Biochemist: The target is an ImmA/IrrE family metallo-endopeptidase from Eubacteriales, possibly a single domain of it: MTRAEHEARRLLEQYGEHNPEILAERMGVRTILCDLPESVEGFYHCFRGHPIIYLADRLPPCRRRAVCGHELGHAVLHGDINSLLLEEGDERMEREADLFAAVLLLSEGHEDCCDVQSMVRETGLPEQTVRRVYDLL

The starting minibinder is: MNNKELINFLVHLMDSLRKKIKKLYKKKKKISKGNKEKIKKLDKRIKQLEEMLEFLKDQVEKILEEEEEEEEQ

In silico complex, binder last:
Amino acid sequence: MTRAEHEARRLLEQYGEHNPEILAERMGVRTILCDLPESVEGFYHCFRGHPIIYLADRLPPCRRRAVCGHELGHAVLHGDINSLLLEEGDERMEREADLFAAVLLLSEGHEDCCDVQSMVRETGLPEQTVRRVYDLL
Amino acid sequence: MNNKELINFLVHLMDSLRKKIKKLYKKKKKISKGNKEKIKKLDKRIKQLEEMLEFLKDQVEKILEEEEEEEEQ
């Protein structure tokens, strides 16, 4: 089990919450919904001890939760970065954040109508990542 | 977070973006012109950060205008 999977499951157990937007609040990570530029769905930034996640308010709820989970993954796993400033080639950090988000969103007890393709379509998370977590449920 | 703290937060983020954009332009100058995919990805990234800069500038201006209107009333 990777660190991303381990940390996501640990936080789920500790706080009892699958919704990343609510989980972030319980962890003391502020979330702000705003009218971000079309090319930016969200980002994480910590300044002088104030960790903040920004989310585009135009996003459908399921996509917004996935983006929030991704940014919260950065806050938990990568700590003192600004996600807007990540270098090209930091694909490992992006994959880890996506995996973190997938564990949060998919570890809720799933009903028969929630298949892999539906989750990929609604969340926008990579299919490979969603399938990995879905197969472990 | 009050408006003064928010403005400081946004200005700091804008400074960080400006520095990153300069770094990306320097990186772009060093890339071989035949590597069109790498240049295209870098241009897309630069445009994204420049759009974010303009958005942040507009947000700071809106906060300052709202404060001026409240003081005048």
């Amino acid at each position: 089990m990777t660190r991303a999977e381990h940390e996501a499951r640990r936080l789920l157990e500790q706080y009892g919450e699958h919704n990343p937007e609510i989980l972030a609040e319980r962890m003391g990570v502020r979330t702000i919904l705003c009218d971000l530029p079309e090319s930016v769905e969200g980002f994480y930034h910590c300044f002088r001890g104030h960790p903040i996640i920004y989310l585009a308010d135009r996003l459908p709820p399921c996509r917004r939760r996935a983006v929030c989970g991704h940014e919260l993954g950065h806050a938990v796993l990568h700590g003192d970065i600004n996600s807007l400033l990540l270098e090209e080639g930091d694909e490992r950090m992006e994959r880890e954040a996506d995996l973190f988000a997938a564990v949060l969103l998919l570890s809720e007890g799933h009903e028969d109508c929630c298949d892999v393709q539906s989750m990929v379509r609604e969340t926008g998370l990579p299919e490979q990542t969603v399938r990995r977590v879905y197969d472990l449920l | 977070m009050n408006n003064k703290e928010l403005i400081n937060f946004l200005v700091h983020l804008m400074d960080s973006l400006r520095k990153k954009i300069k770094k990306l332009y320097k990186k772009k100058k060093k890339i071989s012109k035949g590597n069109k995919e790498k240049i295209k990805k870098l241009d897309k990234r630069i445009k994204q950060l420049e759009e974010m800069l303009e958005f942040l500038k507009d947000q700071v201006e809106k906060i300052l205008e709202e404060e001026e209107e409240e003081e005048e009333q």

Structural biologist: All structures and effects on binding here are a model's predictions, presumably reasonable guesses, and none is measured.

Biochemist: What does K20E/M52Y do?

Structural biologist: It ranks far lower, with no reliable pose. In the starting binder, Lys20 forms a salt bridge with target Glu87, and Met52 nestles against target Leu36, Pro37, Val40 and Phe43. Glutamate could repel Glu87 and tyrosine could crowd that hydrophobic patch, but their effects can't be separated.

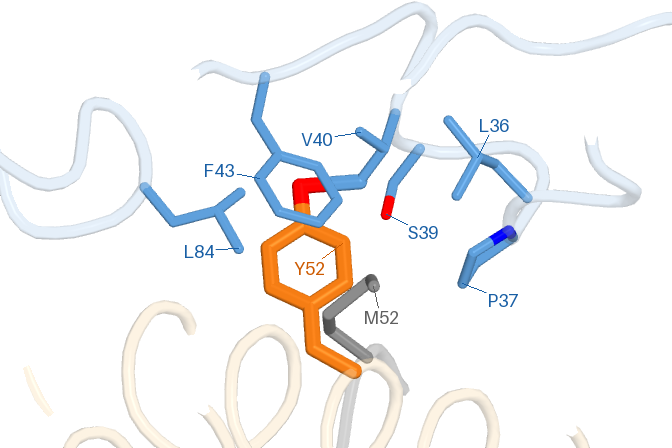
M52Y near target Leu36, Pro37, Val40 and Phe43, with the old side chain gray, the new one orange and target residues blue. Dashes in these pictures mark polar contacts in a single prediction; the description keeps to bonds found in a majority of the models.

Biochemist: And Q48N/F55L, in the binder's second helix?

Structural biologist: The modelled interaction gets weaker. Asn48 still hydrogen-bonds to target Ser39 but lacks glutamine's packing against Ser39 and Val40. Leu55 reaches only target Asp35 and Leu36, where phenylalanine also covers Cys34 and Pro37. Both smaller side chains may leave surface uncovered.

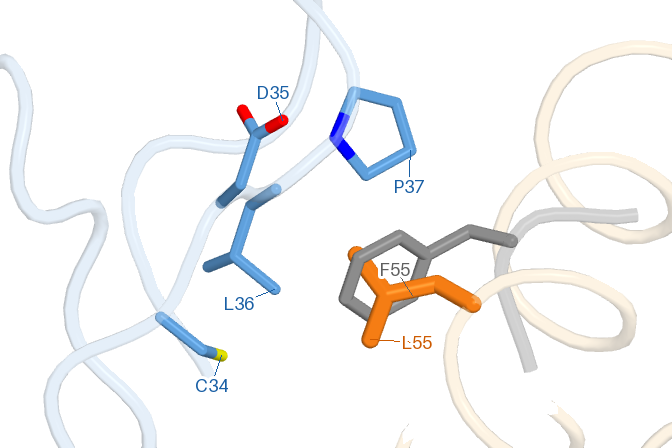
F55L beside target Cys34, Asp35, Leu36 and Pro37.

Biochemist: What about L24R, in the first helix?

Structural biologist: It comes out behind in the prediction. Leu24 has no lasting contact with the target, while arginine forms salt bridges with its Glu87 and Glu88, so the contacts don't explain the drop. Perhaps exposed ion pairs repay little of the cost of shedding water.

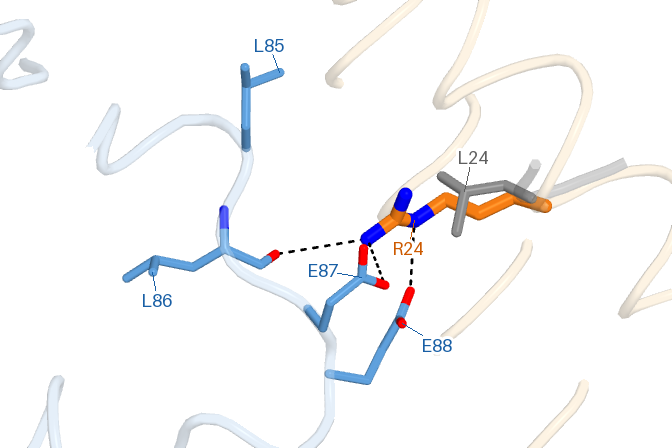
L24R near target Glu87 and Glu88.

Biochemist: How does K20L/K23R compare?

Structural biologist: It ranks about level, so the starting design remains the baseline. Leu20 gives up the salt bridge to target Glu87 but lies against that residue and Leu85, while Arg23 keeps its own bridge to Glu87. A positive charge at position 20 seems dispensable in this setting.

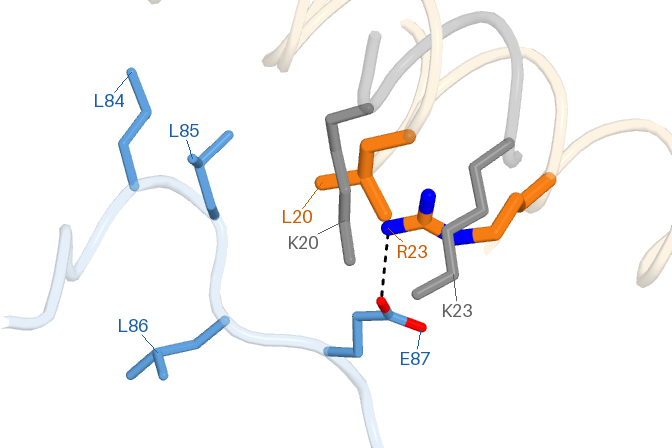
K20L/K23R beside target Leu85 and Glu87.

Biochemist: What happens with L17Y/L24M?

Structural biologist: The calculation disfavors it and leaves its placement uncertain. Binder Leu17 only grazes target Leu84 and Leu85, and Leu24 makes no steady contact. Tyrosine may be too bulky there, though methionine could share the blame.

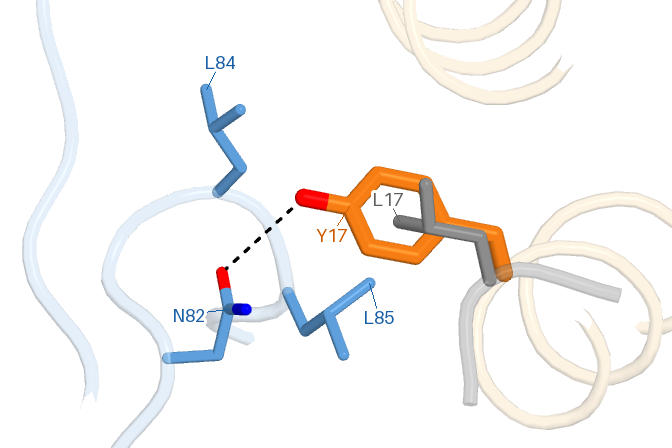
L17Y near target Asn82, Leu84 and Leu85.

Biochemist: And L10P/L13P?

Structural biologist: This mutant ranks far lower and has no dependable pose. In the baseline, Leu13 rests on target Phe43 and Leu10 brushes target Tyr54. Proline lacks the amide hydrogen needed for helical hydrogen bonding, so two probably disrupt the first helix.

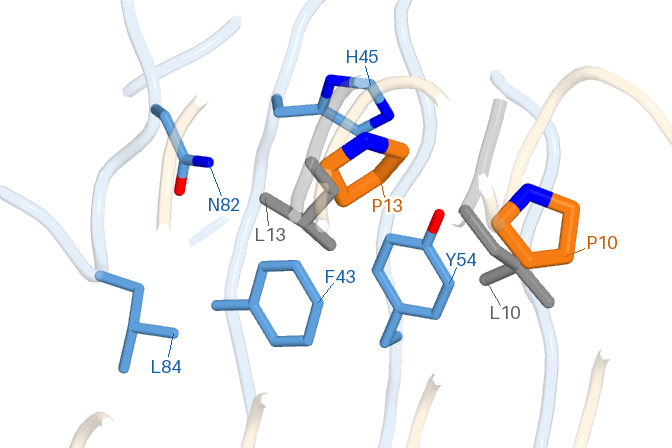
L10P/L13P near target Phe43, His45 and Tyr54.

Biochemist: What does E51A/L56F give?

Structural biologist: It comes out ahead in the prediction and becomes the baseline. Ala51 loses glutamate's hydrogen bond to target Ser39 but still touches Pro37. Phe56 reaches target Phe43, whereas leucine makes no steady contact, and binder Leu49 and Met52 now meet target Leu84. Broader hydrophobic contact plausibly helps, although neither mutation is isolated.

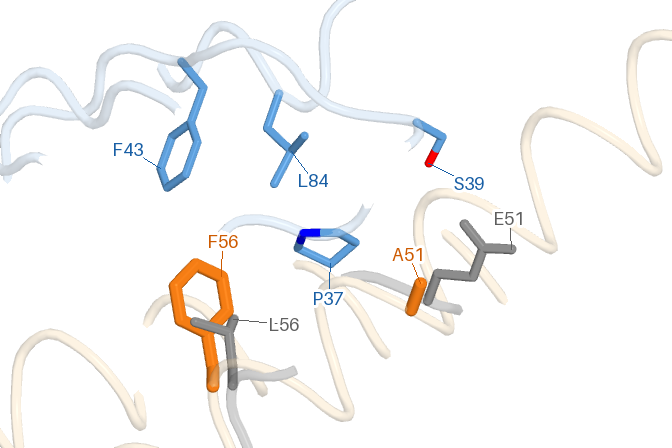
E51A/L56F with target Pro37, Ser39, Phe43 and Leu84.

Biochemist: What about L17P on that baseline?

Structural biologist: It is computed to be strongly unfavorable. The residue shifts from target Leu84 to Leu85, while binder Met1, Phe9 and Lys20 lose contact with target His50, His45 and Leu85, respectively. Such scattered losses suggest a distorted helix.

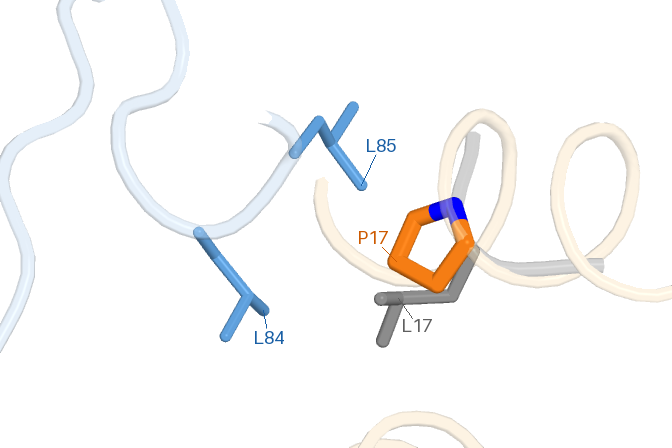
L17P beside target Leu84 and Leu85.

Biochemist: And its neighbor, with S16Q?

Structural biologist: The modelled interaction gets stronger, so Gln16 is carried forward. Serine only skims target Leu85, whereas glutamine packs against it and hydrogen-bonds to target Asn82. The longer reach apparently outweighs some packing lost elsewhere, at target Tyr54 and Leu84.

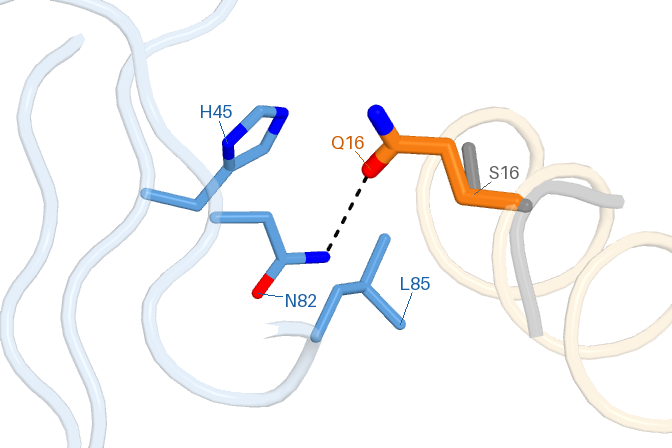
S16Q with target His45, Asn82 and Leu85.

Biochemist: How does K41Q/R45S fare?

Structural biologist: It falls far behind in the prediction. Binder Arg45 hydrogen-bonds to the backbone of target Leu84 and Leu86, and serine makes no lasting contact. Gln41 also gives up lysine's salt bridge with target Glu88. Binder Lys27 picks up that partner, which apparently cannot make up for the losses.

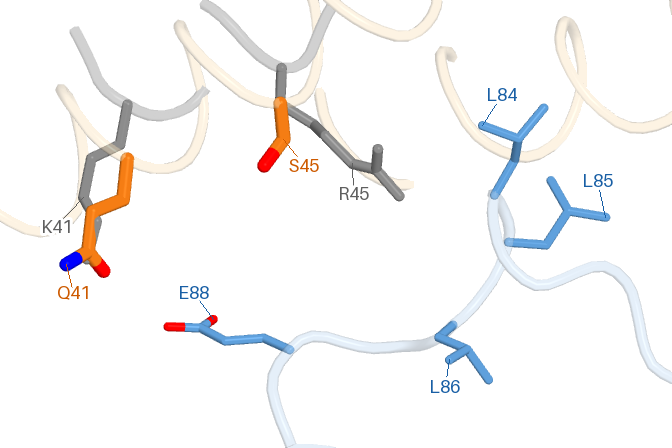
K41Q/R45S near target Leu84, Leu86 and Glu88.

Biochemist: What about M1Q/H12M?

Structural biologist: The calculation strongly disfavors it. Met1, at the binder's tip, lies against target His50 and Ile52, and binder His12 against target His45 and Phe47. Neither replacement holds a contact, and binder Phe9 and Leu13 lose packing too, suggesting that this end loosens from the target's strands.

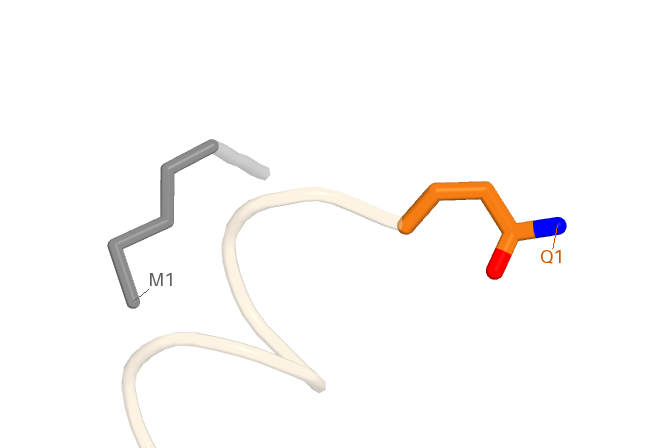
M1Q with the old binder laid onto the new pose, and no target residue close enough to be drawn.

Biochemist: And L10F?

Structural biologist: It ranks much lower. Phenylalanine packs against target Tyr54, which leucine only brushes, but binder His12, Lys20 and Phe56 lose contact with target His45, Glu87 and Leu84, respectively. The ring may nudge the binder out of position, trading a local gain for wider losses.

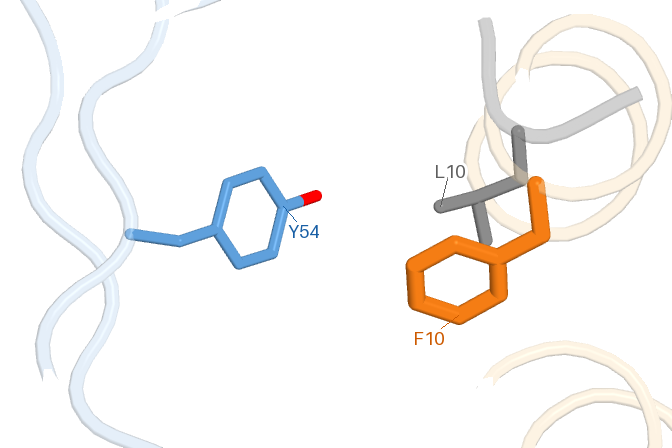
L10F beside target Tyr54.

Biochemist: What comes of L49M/F56K?

Structural biologist: It is computed to be highly unfavorable, and no pose can be trusted. In the baseline, Phe56 sits against target Phe43 and Leu84, while Leu49 grazes Leu84. Burying lysine's charge there would probably be costly, though methionine's part is unknown.

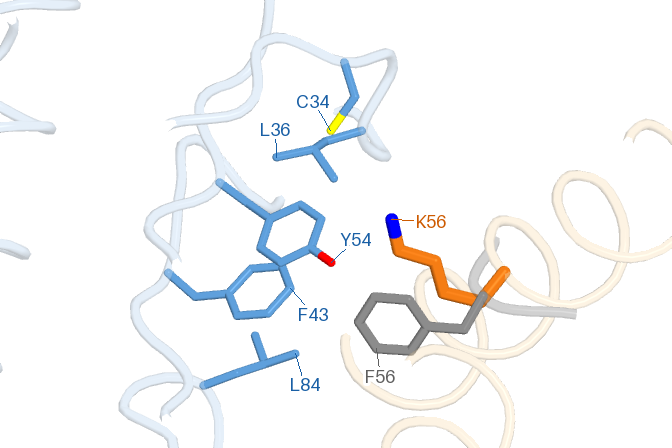
F56K near target Phe43, Tyr54 and Leu84.

Biochemist: How about H12N/L17I?

Structural biologist: The calculation favors it, and both mutations join the baseline. Asn12 replaces histidine's packing on target His45 with a hydrogen bond and still touches Phe47. Ile17 packs against target Leu84, where the outgoing leucine just brushes Leu85. Binder Phe56 also shifts from target Leu84 to Tyr54. Either mutation, or both, could account for the gain.

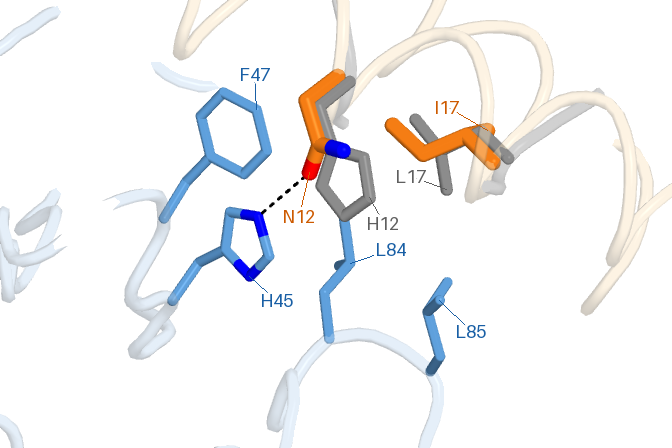
H12N/L17I with target His45, Phe47, Leu84 and Leu85.

Biochemist: And F9H/M52V?

Structural biologist: The ranking is essentially unchanged, and the baseline stays. His9 keeps most of phenylalanine's packing and adds hydrogen bonds to target Tyr54 and the backbone of His45 and His50. Val52 retains target Pro37 and Leu84 but loses Val40 and Phe43. A gain may offset a loss, or both may be neutral.

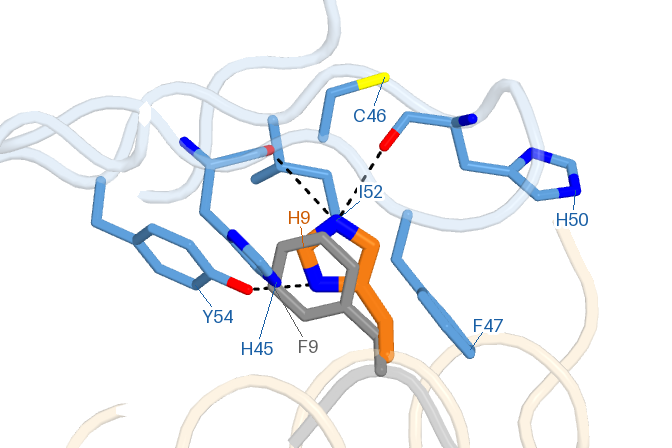
F9H among target His45, Phe47, His50, Ile52 and Tyr54.

Biochemist: What does Q16N/R45G do?

Structural biologist: The modelled interaction gets much weaker. The shorter Asn16 touches target Leu85 but misses the hydrogen bond to Asn82. Gly45 loses arginine's bonds to the backbone of target Leu84 and Leu86 and its salt bridge with Glu87, and may destabilize the helix. Both mutants lacking Arg45 fare badly, though each carries another mutation.

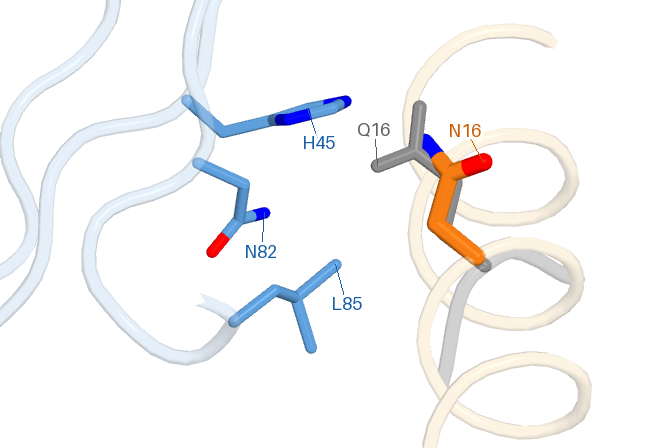
Q16N near target His45, Asn82 and Leu85.

Biochemist: And E5L/Q16S?

Structural biologist: It ranks lower. Binder position 5 hardly reaches target His50 as either glutamate or leucine, while Ser16 loses the hydrogen bond to target Asn82. That loss is the likelier cause, since S16Q alone is favored.

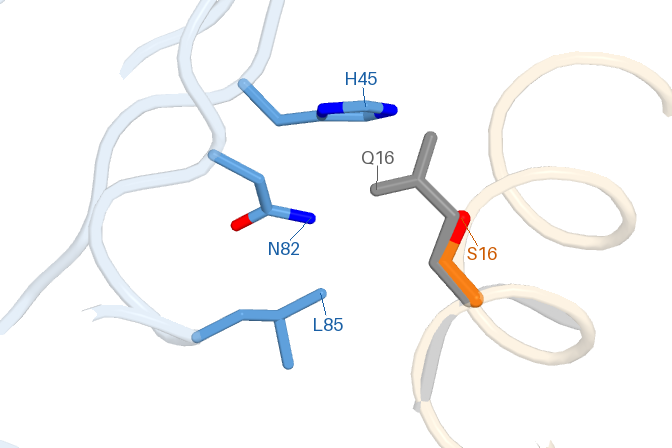
Q16S near target His45, Asn82 and Leu85.

Biochemist: Which design is best overall?

Structural biologist: The one carrying H12N/S16Q/L17I/E51A/L56F, which ranks far above the start and has a confidently predicted interface: MNNKELINFLVNLMDQIRKKIKKLYKKKKKISKGNKEKIKKLDKRIKQLEAMLEFFKDQVEKILEEEEEEEEQ

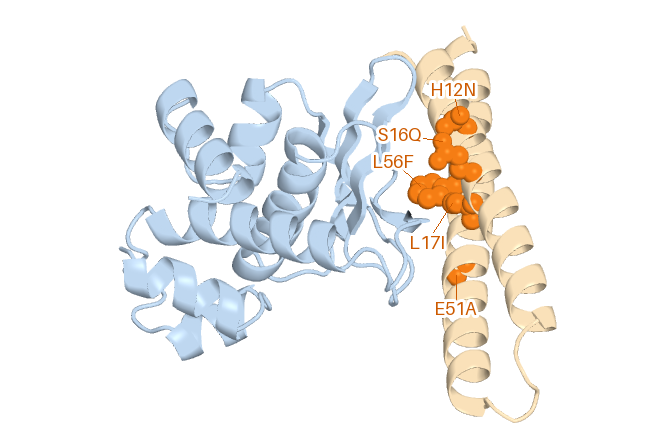
The whole final complex, with the target pale blue, the binder pale orange and side chains that differ from the start as orange spheres.

Biochemist: So what does this target want from a binder?

Structural biologist: The predictions favor broad hydrophobic contact secured by a few polar bonds. On the first helix, a ring at position 9, phenylalanine or perhaps histidine, covers the target's strands around Phe47, Ile52 and Tyr54, flanked by binder Met1 and Leu13. Asn12 bonds to target His45, Gln16 has the length to reach target Asn82, and the aliphatic Ile17 meets target Leu84.

On the second helix, they favor Arg45 against the backbone of target Leu84 and Leu86, and Gln48 at target Ser39. Alanine suffices at 51, aliphatic side chains suit 49 and 52, and phenylalanines at 55 and 56 cover target Cys34 to Pro37, Phe43 and Tyr54. Much of this rests on paired mutations.

They disfavor prolines in the first helix, phenylalanine at 10 and arginine at 24, despite its salt bridges. With less certainty, they also argue against tyrosine at 17 or 52, glutamate at 20, lysine at 56, and shortening Gln16 or Arg45.